Scientist: A binder for 3-oxoacyl-[acyl-carrier protein] reductase faces a site that mixes greasy side chains, charges and polar loops. Burying a polar group strips away its water, so what can a nanobody offer in return?

The target sequence is: MNTIDLNGKTAVVTGGAQGIGFAVAQRFIASGARVAIWDLDAARGADAVASLGEQAHFVRVDQADLGSVEAAAQATRDALGHVDILVANAGIAGSNGPTVDYDPAEFRKVIDVNLIGVFHVCRTLLPDMIAQGYGRVINVASIAGKEGNPNACAYSASKAGVIALTKTLGKETAALDIAVNCITPAAARTRIFEQMSQTHIDYMLSKIPRGRFLEVEEAANMVAWLASAENSFTTGAVFDLSGGRATY

The starting nanobody is: EVQLVESGGGVVQPGGSLRLSCAASGFTIKYYFMYWYRQAAGIERELIASISDEGKTEYVDSVKGRFTISRDNSENTMYLQMNSLRAEDTGLYYCTASSPDLPDSDDRNYRYWGQGTLVTVSS

A model of the two together, with the target as the first chain:
């Protein structure tokens, strides 16, 4: 593990109770940060904080609800004092099916969580970073936001929106020591692959030139650097984690 | 509301047959990989059969030649035909639907689970 200095930094990780978000929280703590895990699932959130130890705090949030986000931000300020780093990782997949048959209510729900939710979190926490003249924001988008996945119209649109939002925020905050970037993972190895058929695994691997899934720790390593003060120049950028699937 | 409902379980003698059904509502199974899992008492769920969205099937060795997974997209239902049943096939059988392209940042809500149907093979 490369040495990345996050000592004295405080972070919010949304969707931090599992997957990439949990790996990011682990890496941030290992690098000296304190972390607030924002998640809708209180039971998983409690388990995550128990595993992460005293440098982690749990805050229940529904990011589709601006009032919930504002309350979570205040609870986080009360616990941590300030917020230096935001990792906006929470989201949902939505249903799978062709656009012409897609339930409009389901489309709206995915947009509300994945795009509007990220907007709520960024708009609520960025003012603190602007006031202190320092911040690092990493939005977790997806390869689907670059390429579009068939049968995933709401998810793809939402993640493309997150990419565009990242670019806008990077430009708007560029005069300060604030960086706003995103990552675009493809499939990441989680415990769910232990329960999948080889046919399903082979299908997903066929799209990845590296011939293997992203490990969540590999995503966390990139996010840790993006979150550090050494990232003093790159903002509004899209960092690919697709294993060569996308080259832009 | 998304729902998967398993049915067709019951008590059967060794060598007997059962047909399990997995009926979906609130989404269309056509665009999903579908799975059957089995959970015996005190053991974790184990994958036993899968069928891709294009109809390609796969089985664990312990059920090959005895079990057949199939799907009827027009009925929005998946099936498991279980023949030559053995005592070790006793357990709670679950179906699941999983998106072919798993989202990497949102590993919740990409897979739907049923409640299970009990199969008991006893003499």
């Amino acid at each position: 593990m490369n040495t990345i200095d996050l000592n004295g930094k405080t972070a919010v990780v949304t969707g931090g109770a599992q997957g990439i978000g949990f790996a990011v929280a682990q890496r941030f703590i290992a690098s000296g940060a304190r972390v607030a895990i924002w998640d809708l699932d209180a039971a998983r959130g409690a388990d995550a904080v128990a595993s992460l130890g005293e440098q982690a705090h749990f805050v229940r949030v529904d990011q589709a609800d601006l009032g919930s986000v504002e309350a979570a931000a205040q609870a986080t300020r009360d616990a941590l004092g300030h917020v230096d780093i935001l990792v906006a990782n929470a989201g949902i997949a939505g249903s799978n099916g062709p656009t012409v048959d897609y339930d409009p209510a389901e489309f709206r729900k995915v947009i509300d969580v994945n795009l509007i939710g990220v907007f709520h979190v960024c708009r609520t926490l960025l003012p603190d970073m602007i006031a202190q003249g320092y911040g690092r924001v990493i939005n977790v988008a997806s390869i689907a936001g670059k390429e579009g996945n068939p049968n995933a119209c709401a998810y793809s649109a939402s993640k493309a929106g997150v990419i565009a939002l990242t670019k806008t925020l990077g430009k708007e905050t560029a005069a300060l020591d604030i960086a706003v970037n995103c990552i675009t993972p493809a499939a990441a190895r989680t415990r769910i692959f232990e329960q999948m058929s080889q046919t399903h695994i082979d299908y997903m691997l066929s799209k990845i030139p590296r011939g293997r899934f992203l490990e969540v720790e590999e995503a966390a390593n990139m996010v840790a650097w993006l979150a550090s003060a050494e990232n003093s120049f790159t903002t509004g950028a899209v960092f690919d984690l697709s294993g060569g699937r996308a080259t832009y | 509301e998304v729902q998967l409902v398993e049915s067709g379980g019951g008590v059967v003698q060794p060598g007997g047959s059962l047909r399990l059904s997995c009926a979906a509502s609130g989404f269309t199974i056509k665009y999903y990989f579908m799975y059957w899992y089995r959970q015996a008492a005190g053991i974790e769920r184990e994958l036993i059969a899968s069928i891709s969205d294009e109809g390609k099937t796969e089985y664990v060795d312990s059920v090959k030649g005895r079990f057949t997974i199939s799907r009827d997209n027009s009925e929005n239902t998946m099936y498991l035909q279980m023949n030559s049943l053995r005592a070790e096939d006793t357990g709670l059988y679950y179906c699941t639907a999983s998106s072919p392209d798993l989202p990497d940042s949102d590993d919740r809500n990409y897979r739907y689970w049923g409640q299970g149907t009990l199969v008991t093979v006893s003499s």

Colleague: Every structure and outcome here is a computer prediction, with nothing measured. Numbering runs sequentially along each chain, without an antibody scheme.

Scientist: What comes of proline 100 to alanine with leucine 102 to glycine, in the binder's CDR3 loop?

Colleague: Predicted affinity is about the same, so the starting design stays. Ala100 keeps proline's contacts with target His200 and Tyr203. Gly102 gives up packing against target Phe193, Met196 and Met204, but binder Pro103 and Asp104 find new contacts, which may compensate.

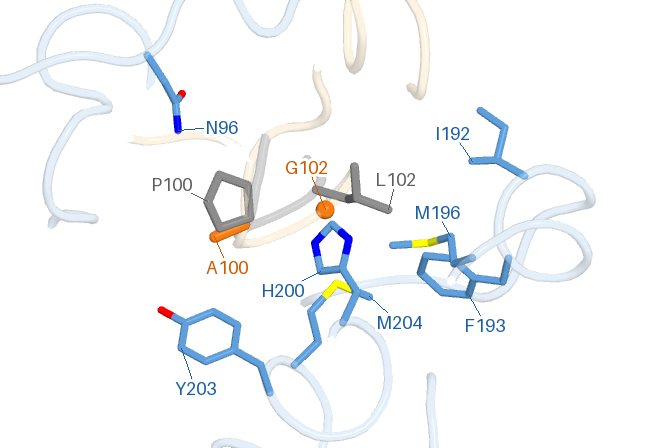
Proline 100 to alanine and leucine 102 to glycine, old side chains gray and new orange, with target residues including Phe193, Tyr203 and Met204 in blue. Throughout, dashed lines are the polar contacts of just the one model drawn; the discussion ignores those that don't recur across predictions.

Scientist: And tyrosine 31 to leucine in CDR1, with tyrosine 112 to phenylalanine in CDR3?

Colleague: This mutant is predicted to diminish binding. Leu31 still meets target Pro98 but loses the backbone hydrogen bond to Asn96, while Phe112 settles against target Ser95 and Asn96. The whole binder shifts, obscuring the cause.

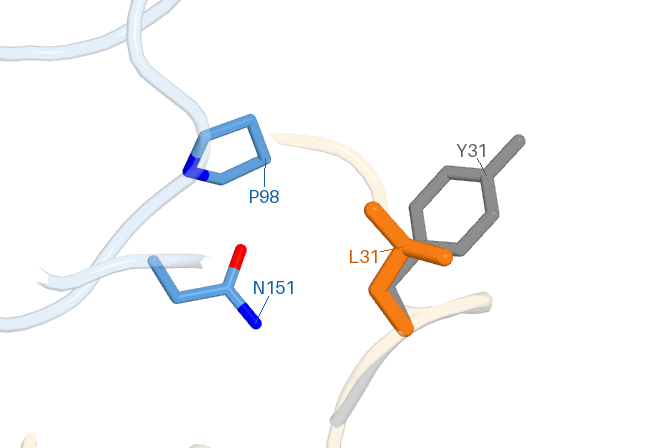
Tyrosine 31 to leucine near target Pro98 and Asn151, with the old binder laid onto the new pose.

Scientist: What about aspartate 104 to asparagine and aspartate 106 to glycine, in CDR3?

Colleague: Predicted affinity is higher, and both carry forward. The aspartates only grazed the target. Asn104 hydrogen-bonds to the backbone of target Ala141 and, through its own backbone, to Tyr155, which binder Asp107 now also engages. Shedding poorly paired charges may make the loop easier to bury.

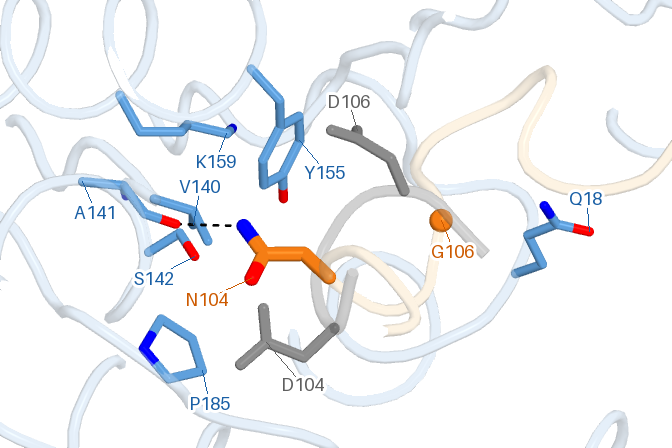
Aspartate 104 to asparagine and aspartate 106 to glycine, near target Gln18, Ala141 and Tyr155.

Scientist: In the same loop, aspartate 101 to serine with arginine 111 to methionine?

Colleague: Predicted affinity is lower than for the best design so far. Ser101 loses a salt bridge to target Lys207 and a hydrogen bond to Tyr203. That seems the likelier cost, since Met111 rests against target Ile192 as arginine did.

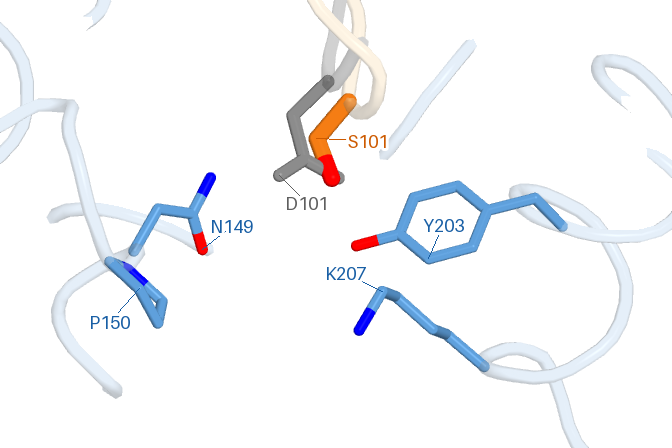
Aspartate 101 to serine, near target Tyr203 and Lys207.

Scientist: How about tyrosine 31 to threonine, with aspartate 107 to glutamate in CDR3?

Colleague: The pair is predicted to boost binding and is kept. Thr31 retains the backbone bond to target Asn96 and adds hydrogen bonds to it through its hydroxyl. Glu107 keeps the bond to target Tyr155 and, being longer, reaches Lys159 for a salt bridge. Either mutation could be responsible.

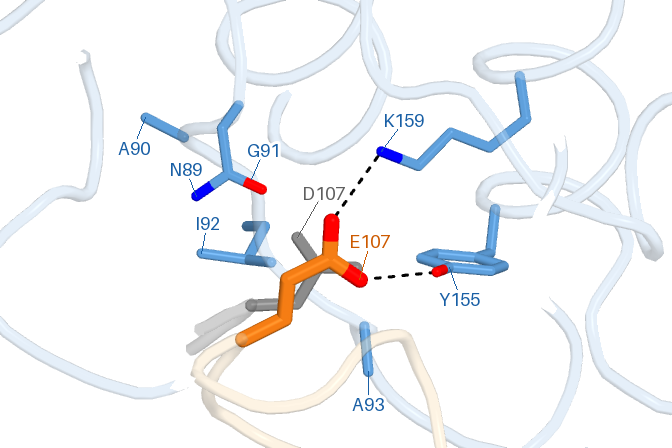
Aspartate 107 to glutamate, near target Gly91, Tyr155 and Lys159.

Scientist: Tyrosine 32 to serine in CDR1, with glycine 106 to asparagine?

Colleague: That lowers predicted affinity. Ser32 scarcely reaches target Asn96, which tyrosine both lay against and hydrogen-bonded. Asn106 gains a bond to target Asn89 but loses glycine's backbone bond to Gln18, and binder Asn104 lets go of target Tyr155.

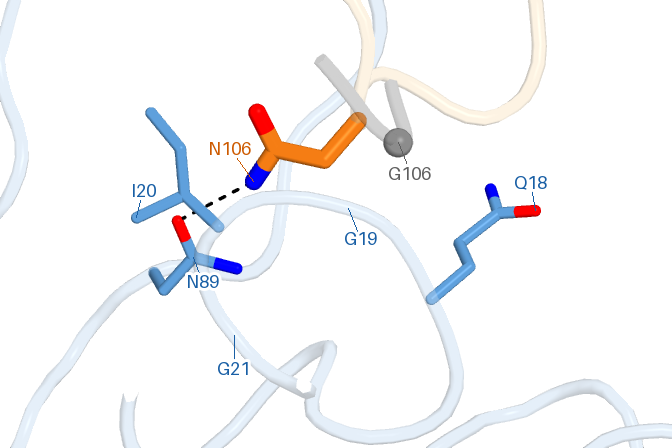
Glycine 106 to asparagine, near target Gln18, Ile20 and Asn89.

Scientist: What happens with threonine 31 to leucine and tyrosine 32 to threonine?

Colleague: Predicted affinity is far lower. Both positions still touch the target, but neither hydrogen-bonds to its Asn96 any longer. This target loop seems to need polar partners as well as contact.

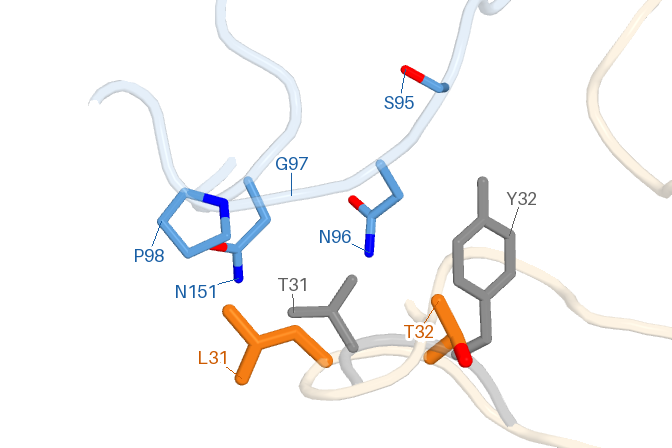
Threonine 31 to leucine and tyrosine 32 to threonine, near target Asn96, Pro98 and Asn151.

Scientist: And asparagine 104 to arginine with glutamate 107 to arginine?

Colleague: They are predicted to diminish binding greatly. Arg104 trades its bonds for new ones to target Asn89 and brings a positive charge close to Lys159. Arg107 loses the salt bridge to that lysine and the bond to target Tyr155. Repulsion probably replaces attraction.

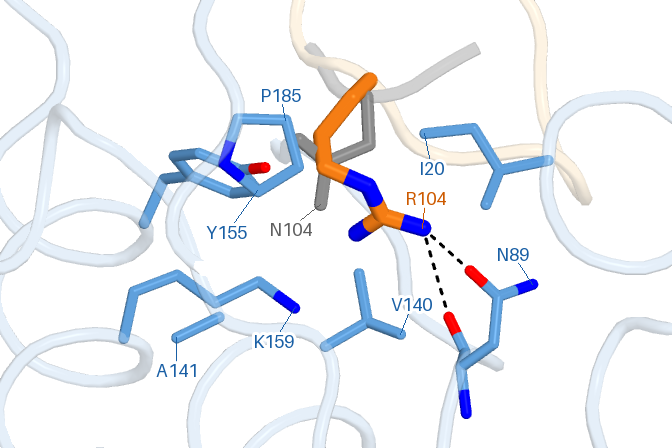
Asparagine 104 to arginine, near target Asn89, Val140 and Lys159.

Scientist: What of glutamate 58 to leucine in CDR2, with proline 100 to serine?

Colleague: This mutant has much lower predicted affinity. Leu58 lies along target Ser197, Gln198 and Thr199 but cannot supply glutamate's hydrogen bonds. Ser100 keeps proline's contacts, which points toward position 58, although a looser CDR3 could contribute.

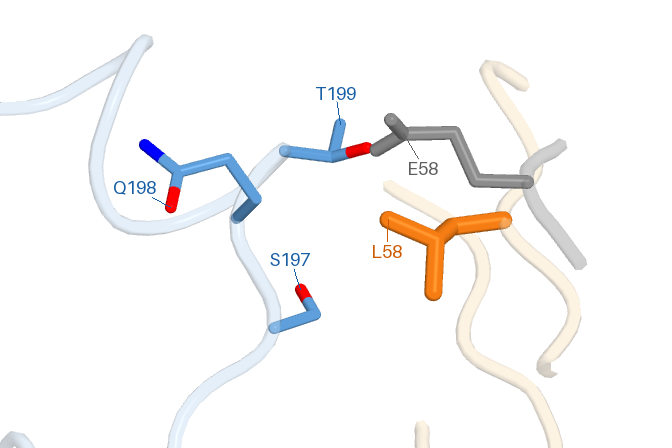
Glutamate 58 to leucine, near target Ser197, Gln198 and Thr199.

Scientist: Back in CDR3, serine 98 to isoleucine and asparagine 109 to glycine?

Colleague: Predicted affinity is higher, making this the best design so far. Ile98 rests against target His200, which serine only brushed. Position 109 makes little contact before or after. Better packing may explain the gain, as may glycine's backbone freedom.

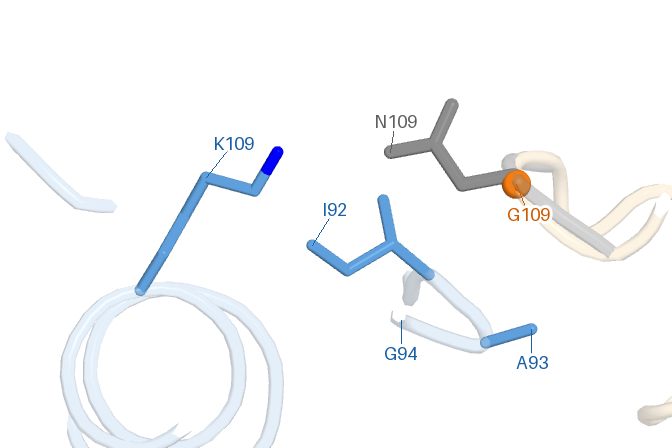
Asparagine 109 to glycine, near target Ile92, Ala93 and Gly94.

Scientist: Tyrosine 35 to phenylalanine in CDR1, with aspartate 101 to isoleucine?

Colleague: Binding is predicted to diminish sharply. Without the hydroxyl, Phe35 loses the hydrogen bonds to target Ser197 and His200. Ile101 still touches target Asn149 but gives up Tyr203 and Lys207. Both polar anchors go together, so their costs cannot be separated.

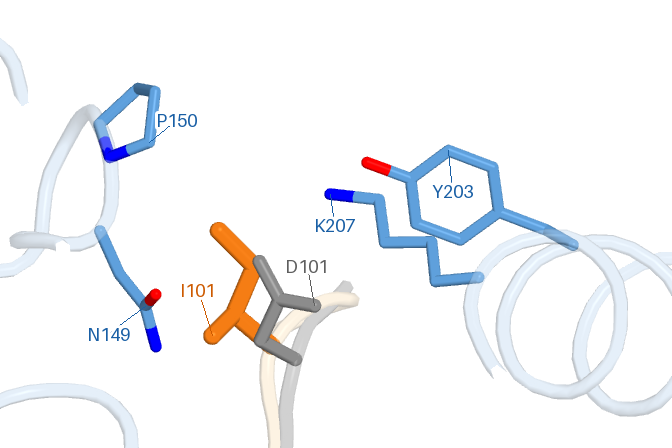
Aspartate 101 to isoleucine, near target Asn149, Tyr203 and Lys207.

Scientist: How does glutamate 58 to leucine fare alongside glutamate 107 to phenylalanine?

Colleague: Predicted affinity falls a long way. Leu58 again forfeits its hydrogen bonds, Phe107 finds no lasting contact, and the binder shifts. An aromatic ring apparently cannot replace a carboxylate beside target Tyr155 and Lys159.

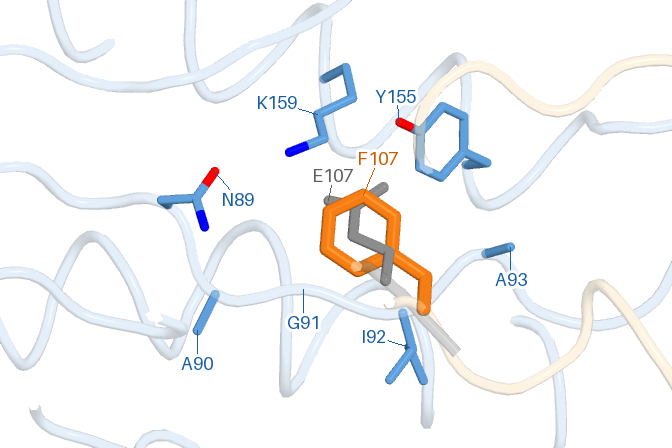
Glutamate 107 to phenylalanine, near target Gly91, Tyr155 and Lys159.

Scientist: And tyrosine 35 to isoleucine with isoleucine 98 to methionine?

Colleague: These are predicted to diminish binding. Ile35 loses steady contact with the target. Met98 keeps target His200 and also reaches Met196, but the extra packing does not appear to repay tyrosine's lost hydrogen bonds.

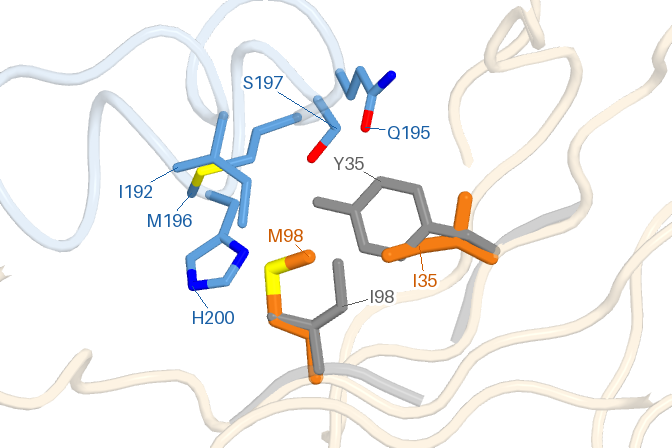
Tyrosine 35 to isoleucine and isoleucine 98 to methionine, near target Met196, Ser197 and His200.

Scientist: Tyrosine 35 to glycine, with tyrosine 110 to phenylalanine in CDR3?

Colleague: Here predicted affinity is far lower. Phe110 meets target Ile192 just as tyrosine did, whereas Gly35 has nothing to reach target Met196, Ser197 or His200. Position 35 is the likelier cause.

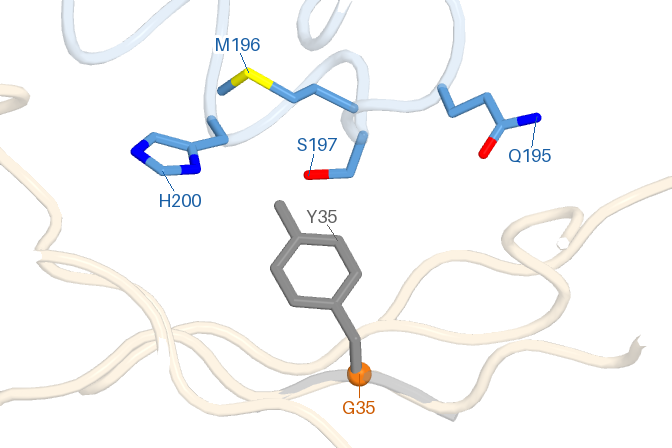
Tyrosine 35 to glycine, near target Met196, Ser197 and His200.

Scientist: What about serine 99 to tyrosine and tyrosine 112 to leucine, both in CDR3?

Colleague: The mutant is predicted to diminish binding markedly. Tyr99 keeps serine's contacts and adds hydrogen bonds to target Pro150 and Asn151, while Leu112 loses only a glancing touch. Those changes do not explain the drop, though backbone bonds lost at binder Thr31 and Ser105 hint at a wider disturbance.

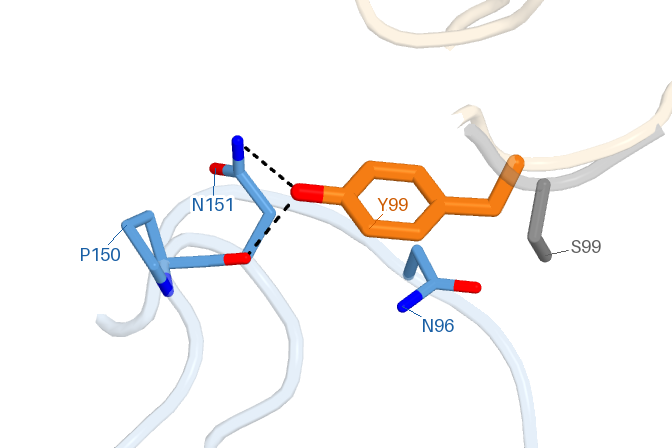
Serine 99 to tyrosine, near target Asn96, Pro150 and Asn151.

Scientist: Tyrosine 35 to leucine with glutamate 58 to tyrosine?

Colleague: Much lower predicted affinity follows. Leu35 only skims target Ser197, and Tyr58 leans on Ser197 and Gln198 without hydrogen-bonding. Binder Ser50 picks up a bond to target Ser197, seemingly too little to replace the old polar network.

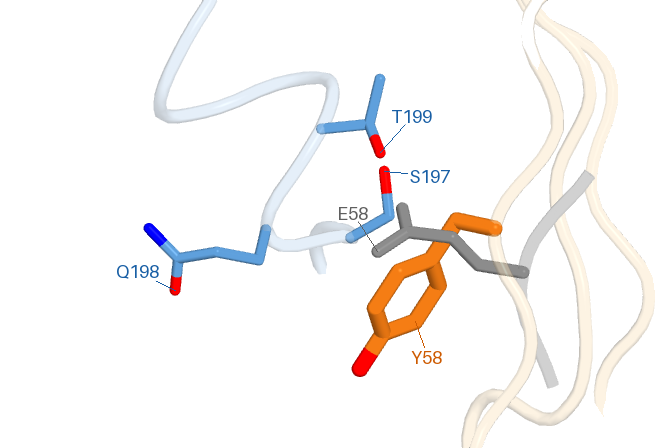
Glutamate 58 to tyrosine, near target Ser197, Gln198 and Thr199.

Scientist: And threonine 31 to tyrosine, with arginine 108 to glutamate in CDR3?

Colleague: Predicted affinity is essentially unchanged, and neither is kept. Arg108 paired with target Asp41 while sitting near the like-charged Arg44; Glu108 pairs with Arg44 instead and bonds to target Gln18. Tyr31 loses threonine's side-chain bonds to target Asn96. The effects may cancel, or both may be small.

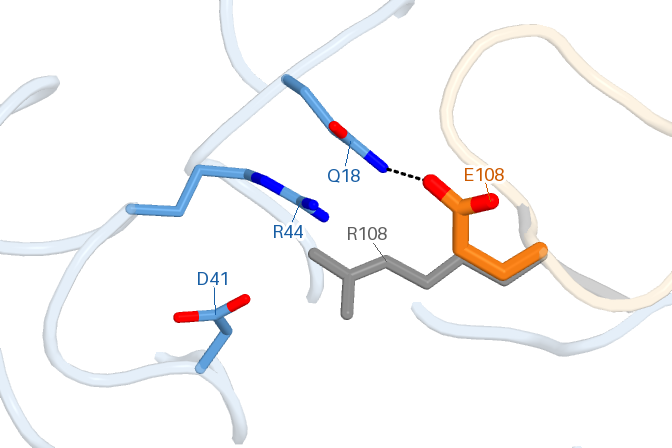
Arginine 108 to glutamate, near target Gln18, Asp41 and Arg44.

Scientist: Which design is best overall?

Colleague: The one combining tyrosine 31 to threonine, serine 98 to isoleucine, aspartate 104 to asparagine, aspartate 106 to glycine, aspartate 107 to glutamate and asparagine 109 to glycine. Its predicted affinity is far higher than the starting design's, and its interface is modelled with confidence.

Its sequence is: EVQLVESGGGVVQPGGSLRLSCAASGFTIKTYFMYWYRQAAGIERELIASISDEGKTEYVDSVKGRFTISRDNSENTMYLQMNSLRAEDTGLYYCTAISPDLPNSGERGYRYWGQGTLVTVSS

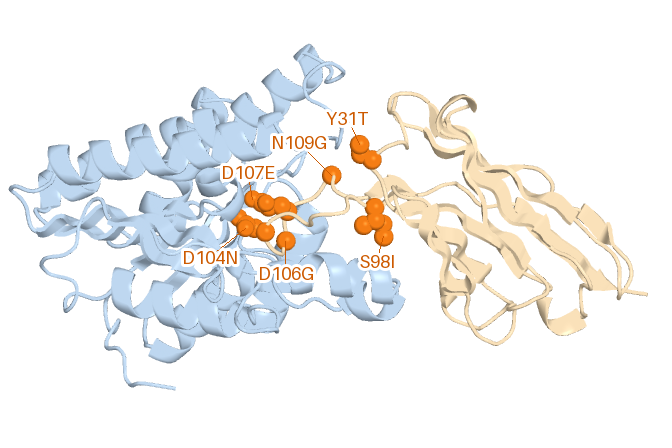
The whole final complex, target pale blue and binder pale orange, with side chains that differ from the start as orange spheres.

Scientist: So what does this target want from a binder?

Colleague: The predictions favor well-placed polar groups, though paired mutations leave individual credit uncertain. In CDR3, they favor acids facing the target's lysines, Asp101 at Lys207 and Glu107 at Lys159, along with neutral Asn104, glycines at 106 and 109, and a hydrophobic residue at 98 against target His200. Elsewhere, they favor binder Thr31 and Tyr32 bonding to target Asn96, and binder Tyr35 and Glu58 bonding to the target stretch from Ser197 to His200. Binder positions 102 and 108 look more tolerant.

They argue against positive charge near target Lys159, and possibly against bulk at binder position 99. Above all, they argue against exchanging the hydrogen-bonding side chains at binder positions 35, 58, 101 and 107 for greasy ones, even when the replacement still touches the target.